# Designing a minibinder against a general stress protein

The target is a general stress protein from the Terrabacteria group, or possibly one domain of it.

Target sequence: MVTRSTFTPVADGDALDALWERSGAEPVVLFKHDPFCSISLVAYQEVANLGRDVAVVDVARAKALAKDVAKRTGVRHESPQVIVLRDGAAAWDASHWDITANAIADALADGPATP

Starting binder sequence: PKIFELLEKFYKLMKEKGPDHDELFNTFKELFLELFKTSNRNQRIKVMEEFDEFGKDFKELIEEANDGDDDALEEIRELFKAFYKFLLKLLKLR

Computed backbone of the complex, before any changes:
């Protein structure tokens, strides 16, 4: 696998708002990543191999933002964690060793393709 | 190849006067990922354990160093030096 993902850091709540809005037009991959944690770095490699645009929340440095994601989605915060957003809602999530490029790709394929 | 390039970069950064802490940590993370990728199952467990121990210590020290604590910077250097020795042992390159 040679195509790598594009990681876009989520800087603040306004960036989250934009992602939620975008999720109405296309699925959004949101990755909650702890750069000081080995399992999160392994997950990072899996997400990097997905070959998609990925929004990244640095949960070690942006704790308030991680809480905001949990509040918006109703998905209990875990680290590492990937959430696929569709139409402003968490359509799928995985944490820790369950985060694989294949699982995320399957989740991206399972939703409505186009209205 | 990639491992050797990352080790050389890591060594150069460790010897700099006033190194960029983010660049040190990013290089360290790249080393971890490359090592994880090329290691067998038992080695991966050890590499993950060492990275987690380093990460916890580094996170605390970098916060102190960013607050202007000069002693924290020296402790970061000692931490990287210790991990560098671990990497050399694991890779058996020297």
């Amino acid at each position: 696998m040679v195509t790598r993902s594009t990681f876009t850091p989520v800087a603040d709540g306004d960036a989250l708002d934009a992602l939620w809005e975008r999720s109405g037009a296309e699925p959004v991959v949101l990755f909650k990543h702890d750069p000081f944690c080995s399992i999160s770095l392994v997950a990072y490699q899996e997400v990097a191999n997905l070959g998609r645009d990925v929004a990244v929340v640095d949960v070690a440095r942006a704790k308030a933002l991680a809480k905001d994601v949990a509040k918006r989605t109703g998905v209990r915060h875990e680290s590492p964690q990937v959430i696929v957003l569709r139409d402003g809602a968490a359509a799928w999530d995985a944490s820790h060793w369950d985060i694989t490029a294949n699982a995320i790709a399957d989740a991206l394929a399972d939703g409505p393709a186009t209205p | 190849p990639k491992i050797f390039e990352l080790l050389e970069k890591f060594y150069k950064l460790m010897k700099e006067k006033g190194p960029d802490h983010d660049e040190l940590f990013n290089t360290f993370k790249e080393l971890f990922l490359e090592l994880f990728k090329t290691s067998n199952r038992n080695q991966r467990i050890k590499v993950m354990e060492e990275f987690d121990e380093f990460g916890k210590d580094f996170k605390e020290l970098i916060e102190e160093a960013n607050d202007g604590d000069d002693d924290a910077l020296e402790e970061i250097r000692e931490l990287f030096k210790a991990f560098y020795k671990f990497l050399l042992k694991l890779l058996k390159l020297r």

All structures and binding changes described here are computed predictions, with no laboratory measurement behind them.

## Helix 3 and its neighbours

What happens when the binder takes the substitutions Asp52→Ala and Lys59→Phe, both in helix 3?

Result: A large predicted loss. In the parent sequence, Asp52 hydrogen-bonds to the backbone and side chain of target Ser38, while Lys59 lies against target Phe36. The mutant cannot be placed reliably on the target. Alanine's side chain forms no hydrogen bonds, a likely cost, though Phe59 may contribute.

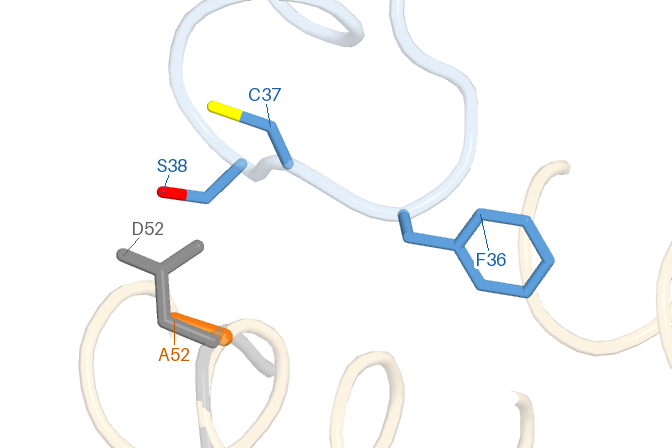
Asp52→Ala, overlaid on the parent's pose near target Phe36, Cys37 and Ser38, with the old side chain gray, the new one orange and target residues blue. The close-ups each come from a single predicted structure, whose polar contacts are dashed; the text goes by what most predictions agree on, which may be fewer bonds.

How does the binder fare with Phe36→Tyr, Met48→Ala and Leu87→Ile?

Result: This mutant is predicted to impair binding, and its position is uncertain. The binder's Phe36 normally touches target Val42, and Met48 reaches target Ser38, Ile39 and Trp97. Leu87, in helix 4, makes no lasting contact. Shortening methionine to alanine plausibly removes useful nonpolar surface.

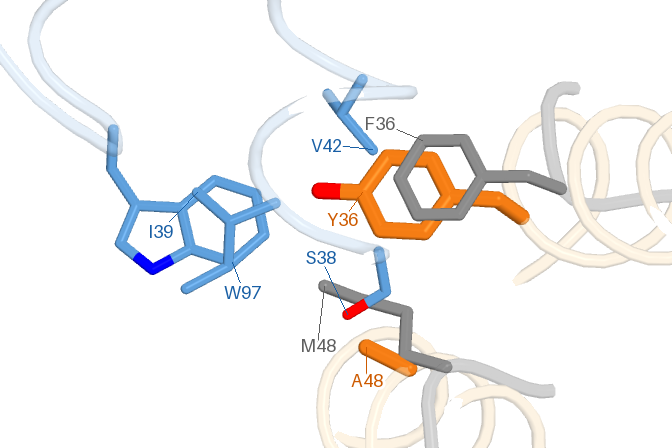
Met48→Ala and Phe36→Tyr, with target Ser38, Ile39, Val42 and Trp97.

What if Phe36→Tyr comes with Phe51→Tyr and Ile62→Leu instead?

Result: A predicted gain, making this the new parent sequence. Tyr51 keeps phenylalanine's contacts with target Cys37, Ser38 and Leu41, and adds a contact with target Phe36 and a hydrogen bond to the backbone of target Pro35. Tyrosine suits such a site because it puts a hydroxyl on a ring that already fits. Leu62 also reaches target Phe36, so the credit cannot be assigned. Tyr36 stays against target Val42, suggesting that the previous loss came from the other substitutions.

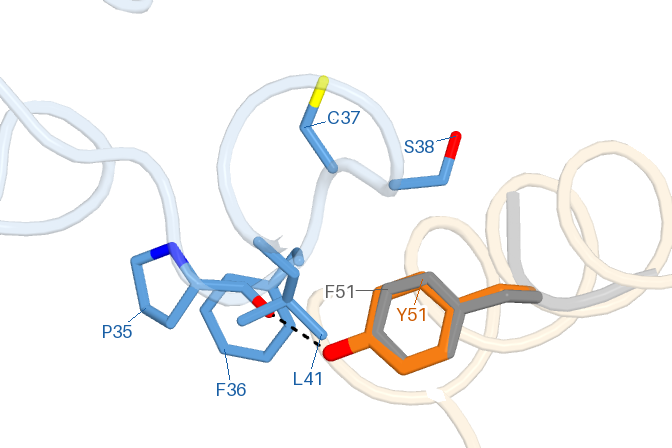
Phe51→Tyr, with target Pro35, Phe36, Cys37, Ser38 and Leu41.

What comes of Phe32→Ile, Asp52→Glu and Phe58→Trp?

Result: These are predicted to diminish binding sharply, and no dependable pose emerges. In the parent sequence, Phe32 covers target Ser38, Leu41 and Val42, and Phe58 meets target Phe36. Glutamate keeps Asp52's charge, but its extra length may misalign the hydrogen bonds to Ser38. Losing one ring and enlarging another could matter too.

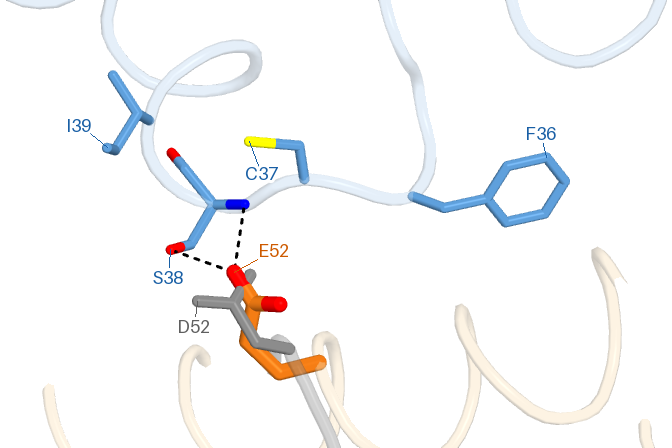
Asp52→Glu, with target Phe36, Cys37, Ser38 and Ile39.

## Along helices 2 and 3

How do Gly18→Glu in a loop, Lys29→Gln in helix 2 and Phe58→Val in helix 3 affect the design?

Result: The combination is predicted to impair binding. Position 18 stays out of the interface. Gln29 keeps the contact with target Leu41 and adds target Pro35, which the binder's Phe25 no longer touches. Lys59 gains a salt bridge to target Asp34, without rescuing the mutant. Val58 still meets target Phe36, but probably covers it less well than a ring does.

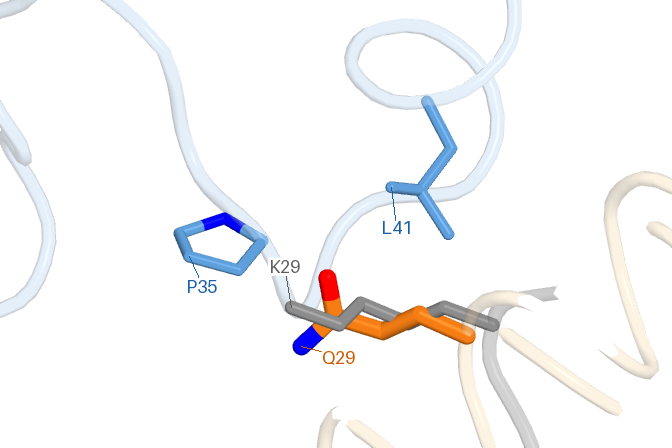
Lys29→Gln, with target Pro35 and Leu41.

What about Phe25→His, Met48→Gln and Phe54→Tyr?

Result: The predicted loss is large, and the complex cannot be modelled with confidence. Phe25 ordinarily rests on target Pro35 and Phe36, and Met48 reaches target Ile39 and Trp97. More polar side chains may suit these oily surfaces poorly. Phe54 has no regular target contact, though changing it could affect the binder's fold.

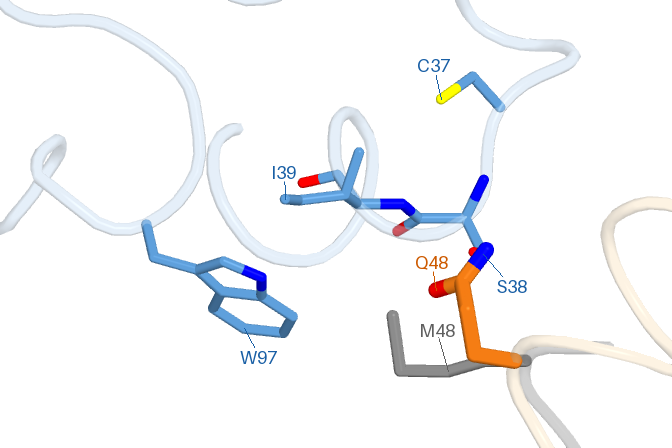
Met48→Gln, overlaid on the parent's pose, with target Cys37, Ser38, Ile39 and Trp97.

What follows from Lys37→Asn in helix 2 and Lys81→Arg in helix 4?

Result: The pair is predicted to boost binding and joins the parent sequence. Lys37 only grazes target Gln45, whereas Asn37 hydrogen-bonds to it. Amides pair readily because each can both donate and accept. Position 81 stays clear of the target, so Asn37 is the likelier cause, although it is not tested alone.

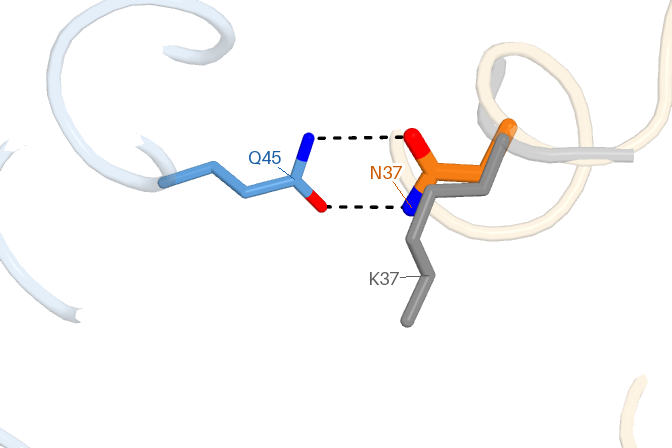
Lys37→Asn, with target Gln45.

## Positions 29 and 33 and the surrounding face

How does the binder respond to Lys29→Phe with Asp52→Ser?

Result: With a large predicted loss and no trustworthy placement. Phenylalanine puts a rigid ring where Lys29's flexible chain lies along target Leu41. Serine can form hydrogen bonds, but it is shorter than aspartate and uncharged, so it may not reproduce the pairing with target Ser38.

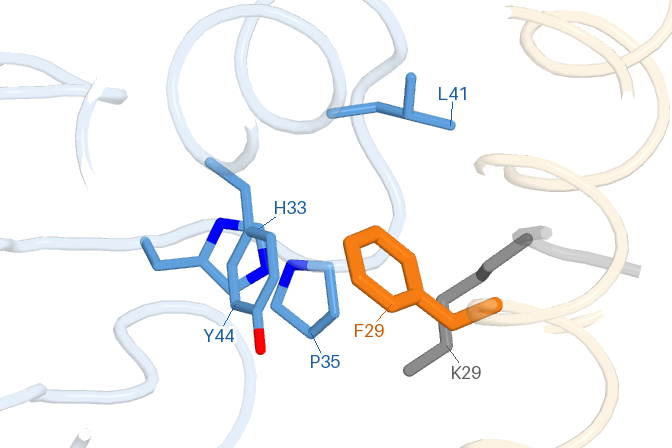
Lys29→Phe, with target His33, Pro35, Leu41 and Tyr44.

What if the substitutions are Lys29→Tyr and Tyr36→Leu?

Result: They are predicted to impair binding severely. Tyr29 keeps target Leu41, reaches Pro35 and hydrogen-bonds to His33, while Leu36 shifts from target Val42 to Leu41. The binder's Leu33 and Met48 pick up contacts too, but Phe32 loses target Ser38, Leu41 and Val42. The interface appears to rearrange, and its new contacts seem a poor exchange for those of Phe32.

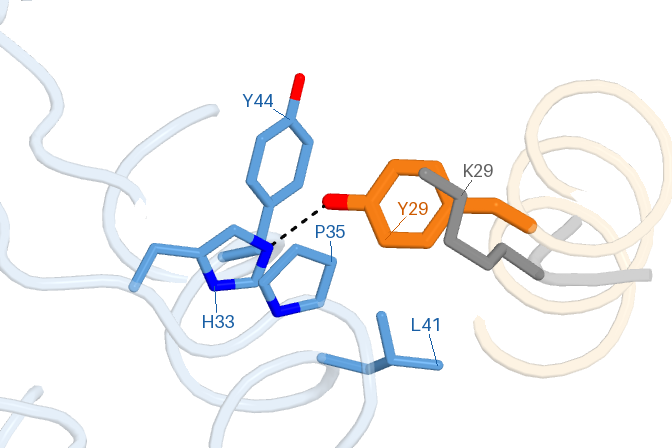
Lys29→Tyr, with target His33, Pro35, Leu41 and Tyr44.

And Lys29→Glu, Tyr36→Leu and Asp52→Leu together?

Result: A large predicted loss, with the binding geometry left unresolved. Leu52 is close to aspartate in shape, but its side chain cannot hydrogen-bond to target Ser38. The mutant also reverses a charge beside target Leu41 and removes the ring at target Val42, so several causes are possible.

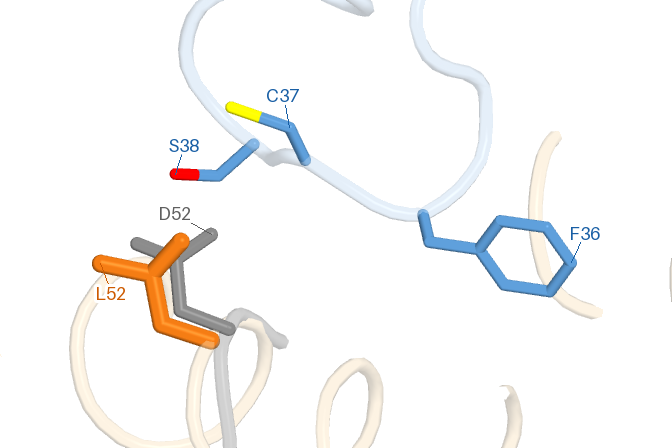
Asp52→Leu, overlaid on the parent's pose, with target Phe36, Cys37 and Ser38.

What do Phe25→Asp and Leu33→Gly do to the design?

Result: This mutant is predicted to diminish binding greatly and finds no convincing position. Aspartate brings a charge to the spot where Phe25 meets nonpolar target Pro35 and Phe36. Glycine removes the side chain that Leu33 lays against target Leu41 and Gln45, and may also loosen helix 2.

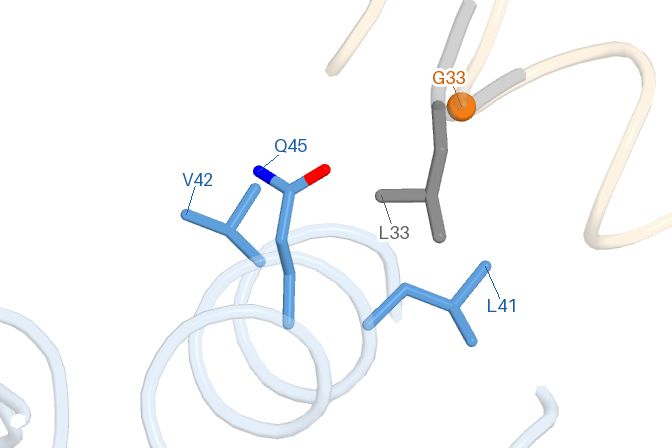
Leu33→Gly, overlaid on the parent's pose, with target Leu41, Val42 and Gln45.

How do Lys29→Ser, Leu33→Ile and Gly55→Leu fare?

Result: The predicted loss is large. Ser29 and Ile33 both touch target Leu41, but position 33 loses target Gln45. Gly55 only brushes target Phe36, whereas Leu55 presses against Phe36 and Cys37. Tyr51 loses those same partners and its hydrogen bond to target Pro35, suggesting that Leu55 crowds it out.

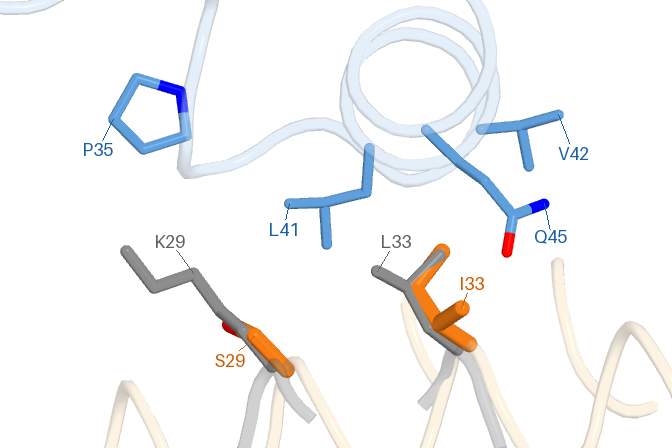
Leu33→Ile and Lys29→Ser, with target Pro35, Leu41, Val42 and Gln45.

What happens when Leu33→Ile is paired with Gly55→Phe?

Result: The pair is predicted to impair binding heavily. This time Ile33 keeps target Gln45 and loses Leu41, so isoleucine, which branches nearer the backbone, spans leucine's partners in neither mutant. Phe55 makes only glancing contact with target Phe36 despite its bulk. These modest changes do not fully explain so large a loss.

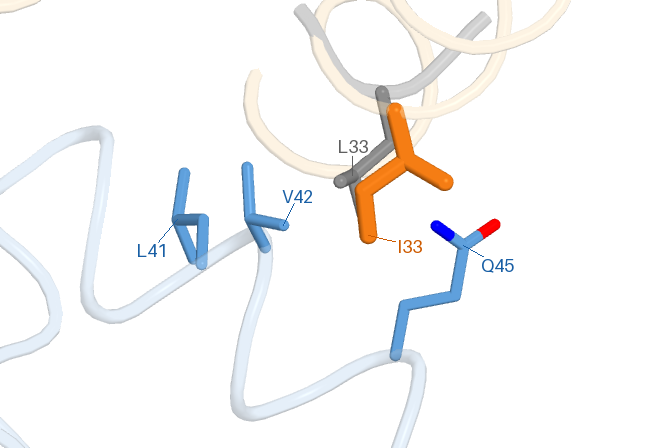
Leu33→Ile, with target Leu41, Val42 and Gln45.

## Around target Ser38 and Leu41

What is the effect of Met48→Gln and Asp52→Thr in helix 3?

Result: A large predicted loss. Gln48 still touches target Ser38 but gives up Ile39 and Trp97. Thr52 is only just in reach of Ser38, and the hydrogen bonds are gone. Helix 3 thus loses both nonpolar and polar contacts, and either could account for the outcome.

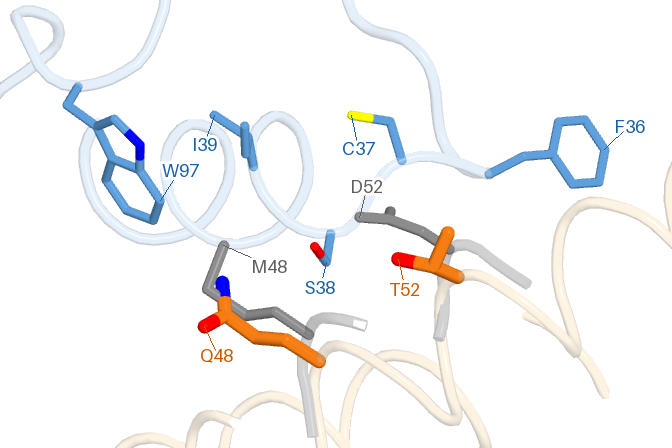
Met48→Gln and Asp52→Thr, with target Phe36, Cys37, Ser38, Ile39 and Trp97.

What about Phe32→Gln and Leu33→Met in helix 2?

Result: These substitutions are predicted to diminish binding substantially. Gln32 retains target Leu41 but loses Ser38 and Val42. Met33 leaves Leu41 and merely skims target Tyr44 and Gln45. Flexible chains probably cover this part of the target's helix less snugly than phenylalanine and leucine do.

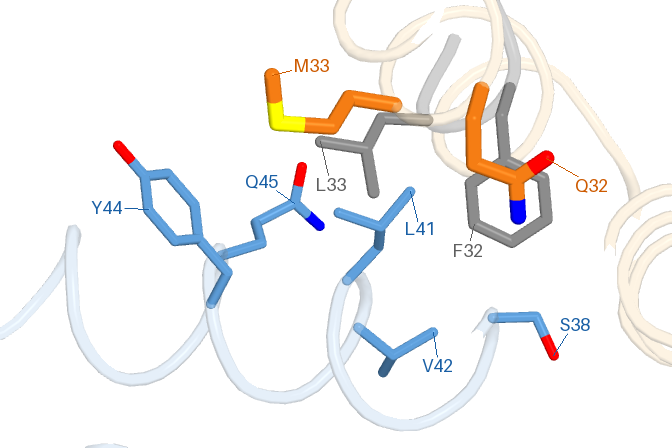
Phe32→Gln and Leu33→Met, with target Ser38, Leu41, Val42, Tyr44 and Gln45.

How does Phe28→Met fare alongside Lys29→Gln?

Result: The mutant is predicted to improve binding and becomes the parent sequence. Neither residue at position 28 makes sustained target contact, and Gln29 rests on target Leu41 as lysine does, so the contacts do not explain the gain. It does suggest that the earlier loss involving Gln29 owed more to Val58 or Glu18.

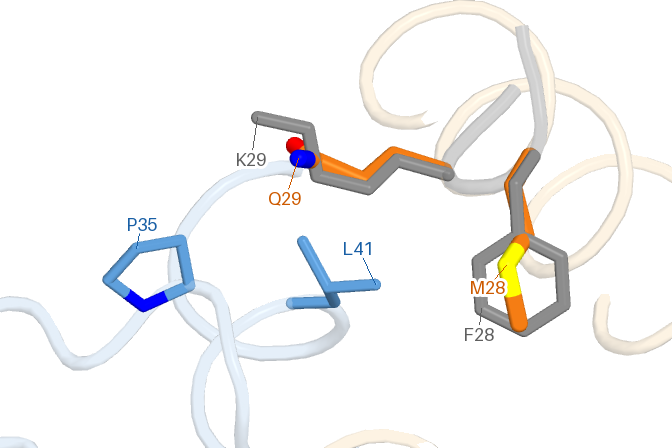
Lys29→Gln and Phe28→Met, with target Pro35 and Leu41.

What comes of Met48→Leu, Tyr51→Ser and Gly55→Asn?

Result: A large predicted loss. Leu48 keeps target Ser38 and Trp97 and adds a backbone hydrogen bond to Ser38. Asn55 hydrogen-bonds to the backbone of target Phe36, and Tyr36 reaches target Trp97. However, Ser51 retains only a faint touch on Ser38 from all of tyrosine's contacts. Phe25 also loses target Pro35, and Phe32 loses target Ser38 and Leu41. New hydrogen bonds apparently cannot replace this much aromatic packing.

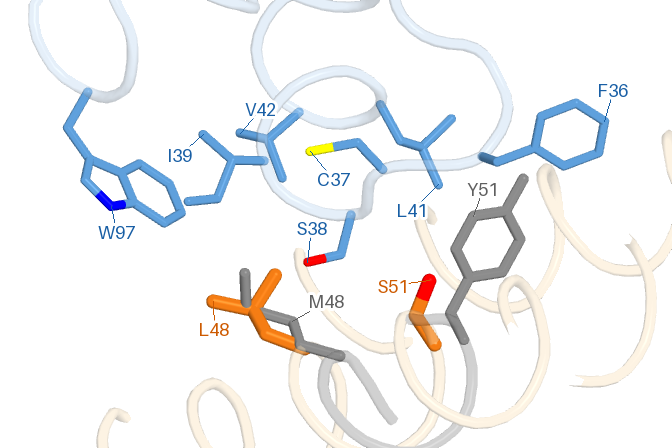
Met48→Leu and Tyr51→Ser, with target Phe36, Cys37, Ser38, Ile39, Leu41, Val42 and Trp97.

## The whole interface

The best design carries Phe28→Met, Lys29→Gln, Phe36→Tyr, Lys37→Asn, Phe51→Tyr, Ile62→Leu and Lys81→Arg. It shows a large predicted gain over the start, and its interface is modelled with confidence.

Final binder sequence: PKIFELLEKFYKLMKEKGPDHDELFNTMQELFLELYNTSNRNQRIKVMEEYDEFGKDFKELLEEANDGDDDALEEIRELFRAFYKFLLKLLKLR

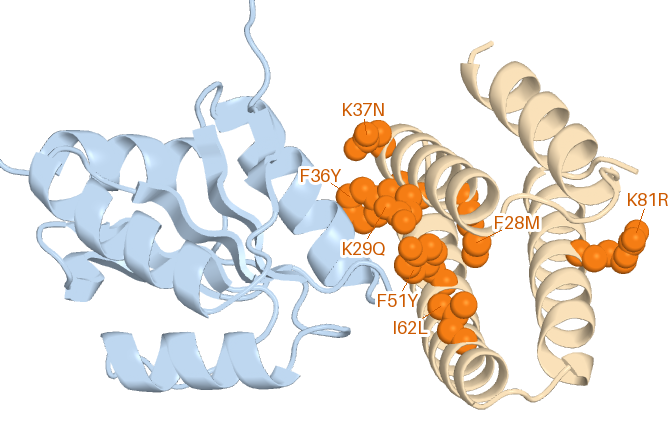
The final complex, with the target pale blue, the binder pale orange and side chains that differ from the start as orange spheres.

Every mutant combines substitutions, so preferences at single positions are inferences. At the target's loop, the predictions favor nonpolar cover: Phe25 over target Pro35 and Phe36, with Phe58, Leu62 and the chain of Lys59 also against target Phe36. Tyr51 supplies a broad ring and a hydrogen bond to the Pro35 backbone, while glycine at 55 seems to leave it room.

At target Ser38, they favor aspartate at binder position 52, with Met48 extending to target Trp97. Along the target's helix, they favor Phe32 across Leu41 and Val42, Leu33 between Leu41 and Gln45, an aromatic ring at position 36 over Val42, Gln29 against Leu41 and Asn37 pairing with Gln45.

The predictions argue against replacing Asp52, even with glutamate, putting small or polar side chains at 25, 32, 48 or 51, and adding bulk at 55. They also disfavor new contacts that come at the expense of Phe32 or Tyr51.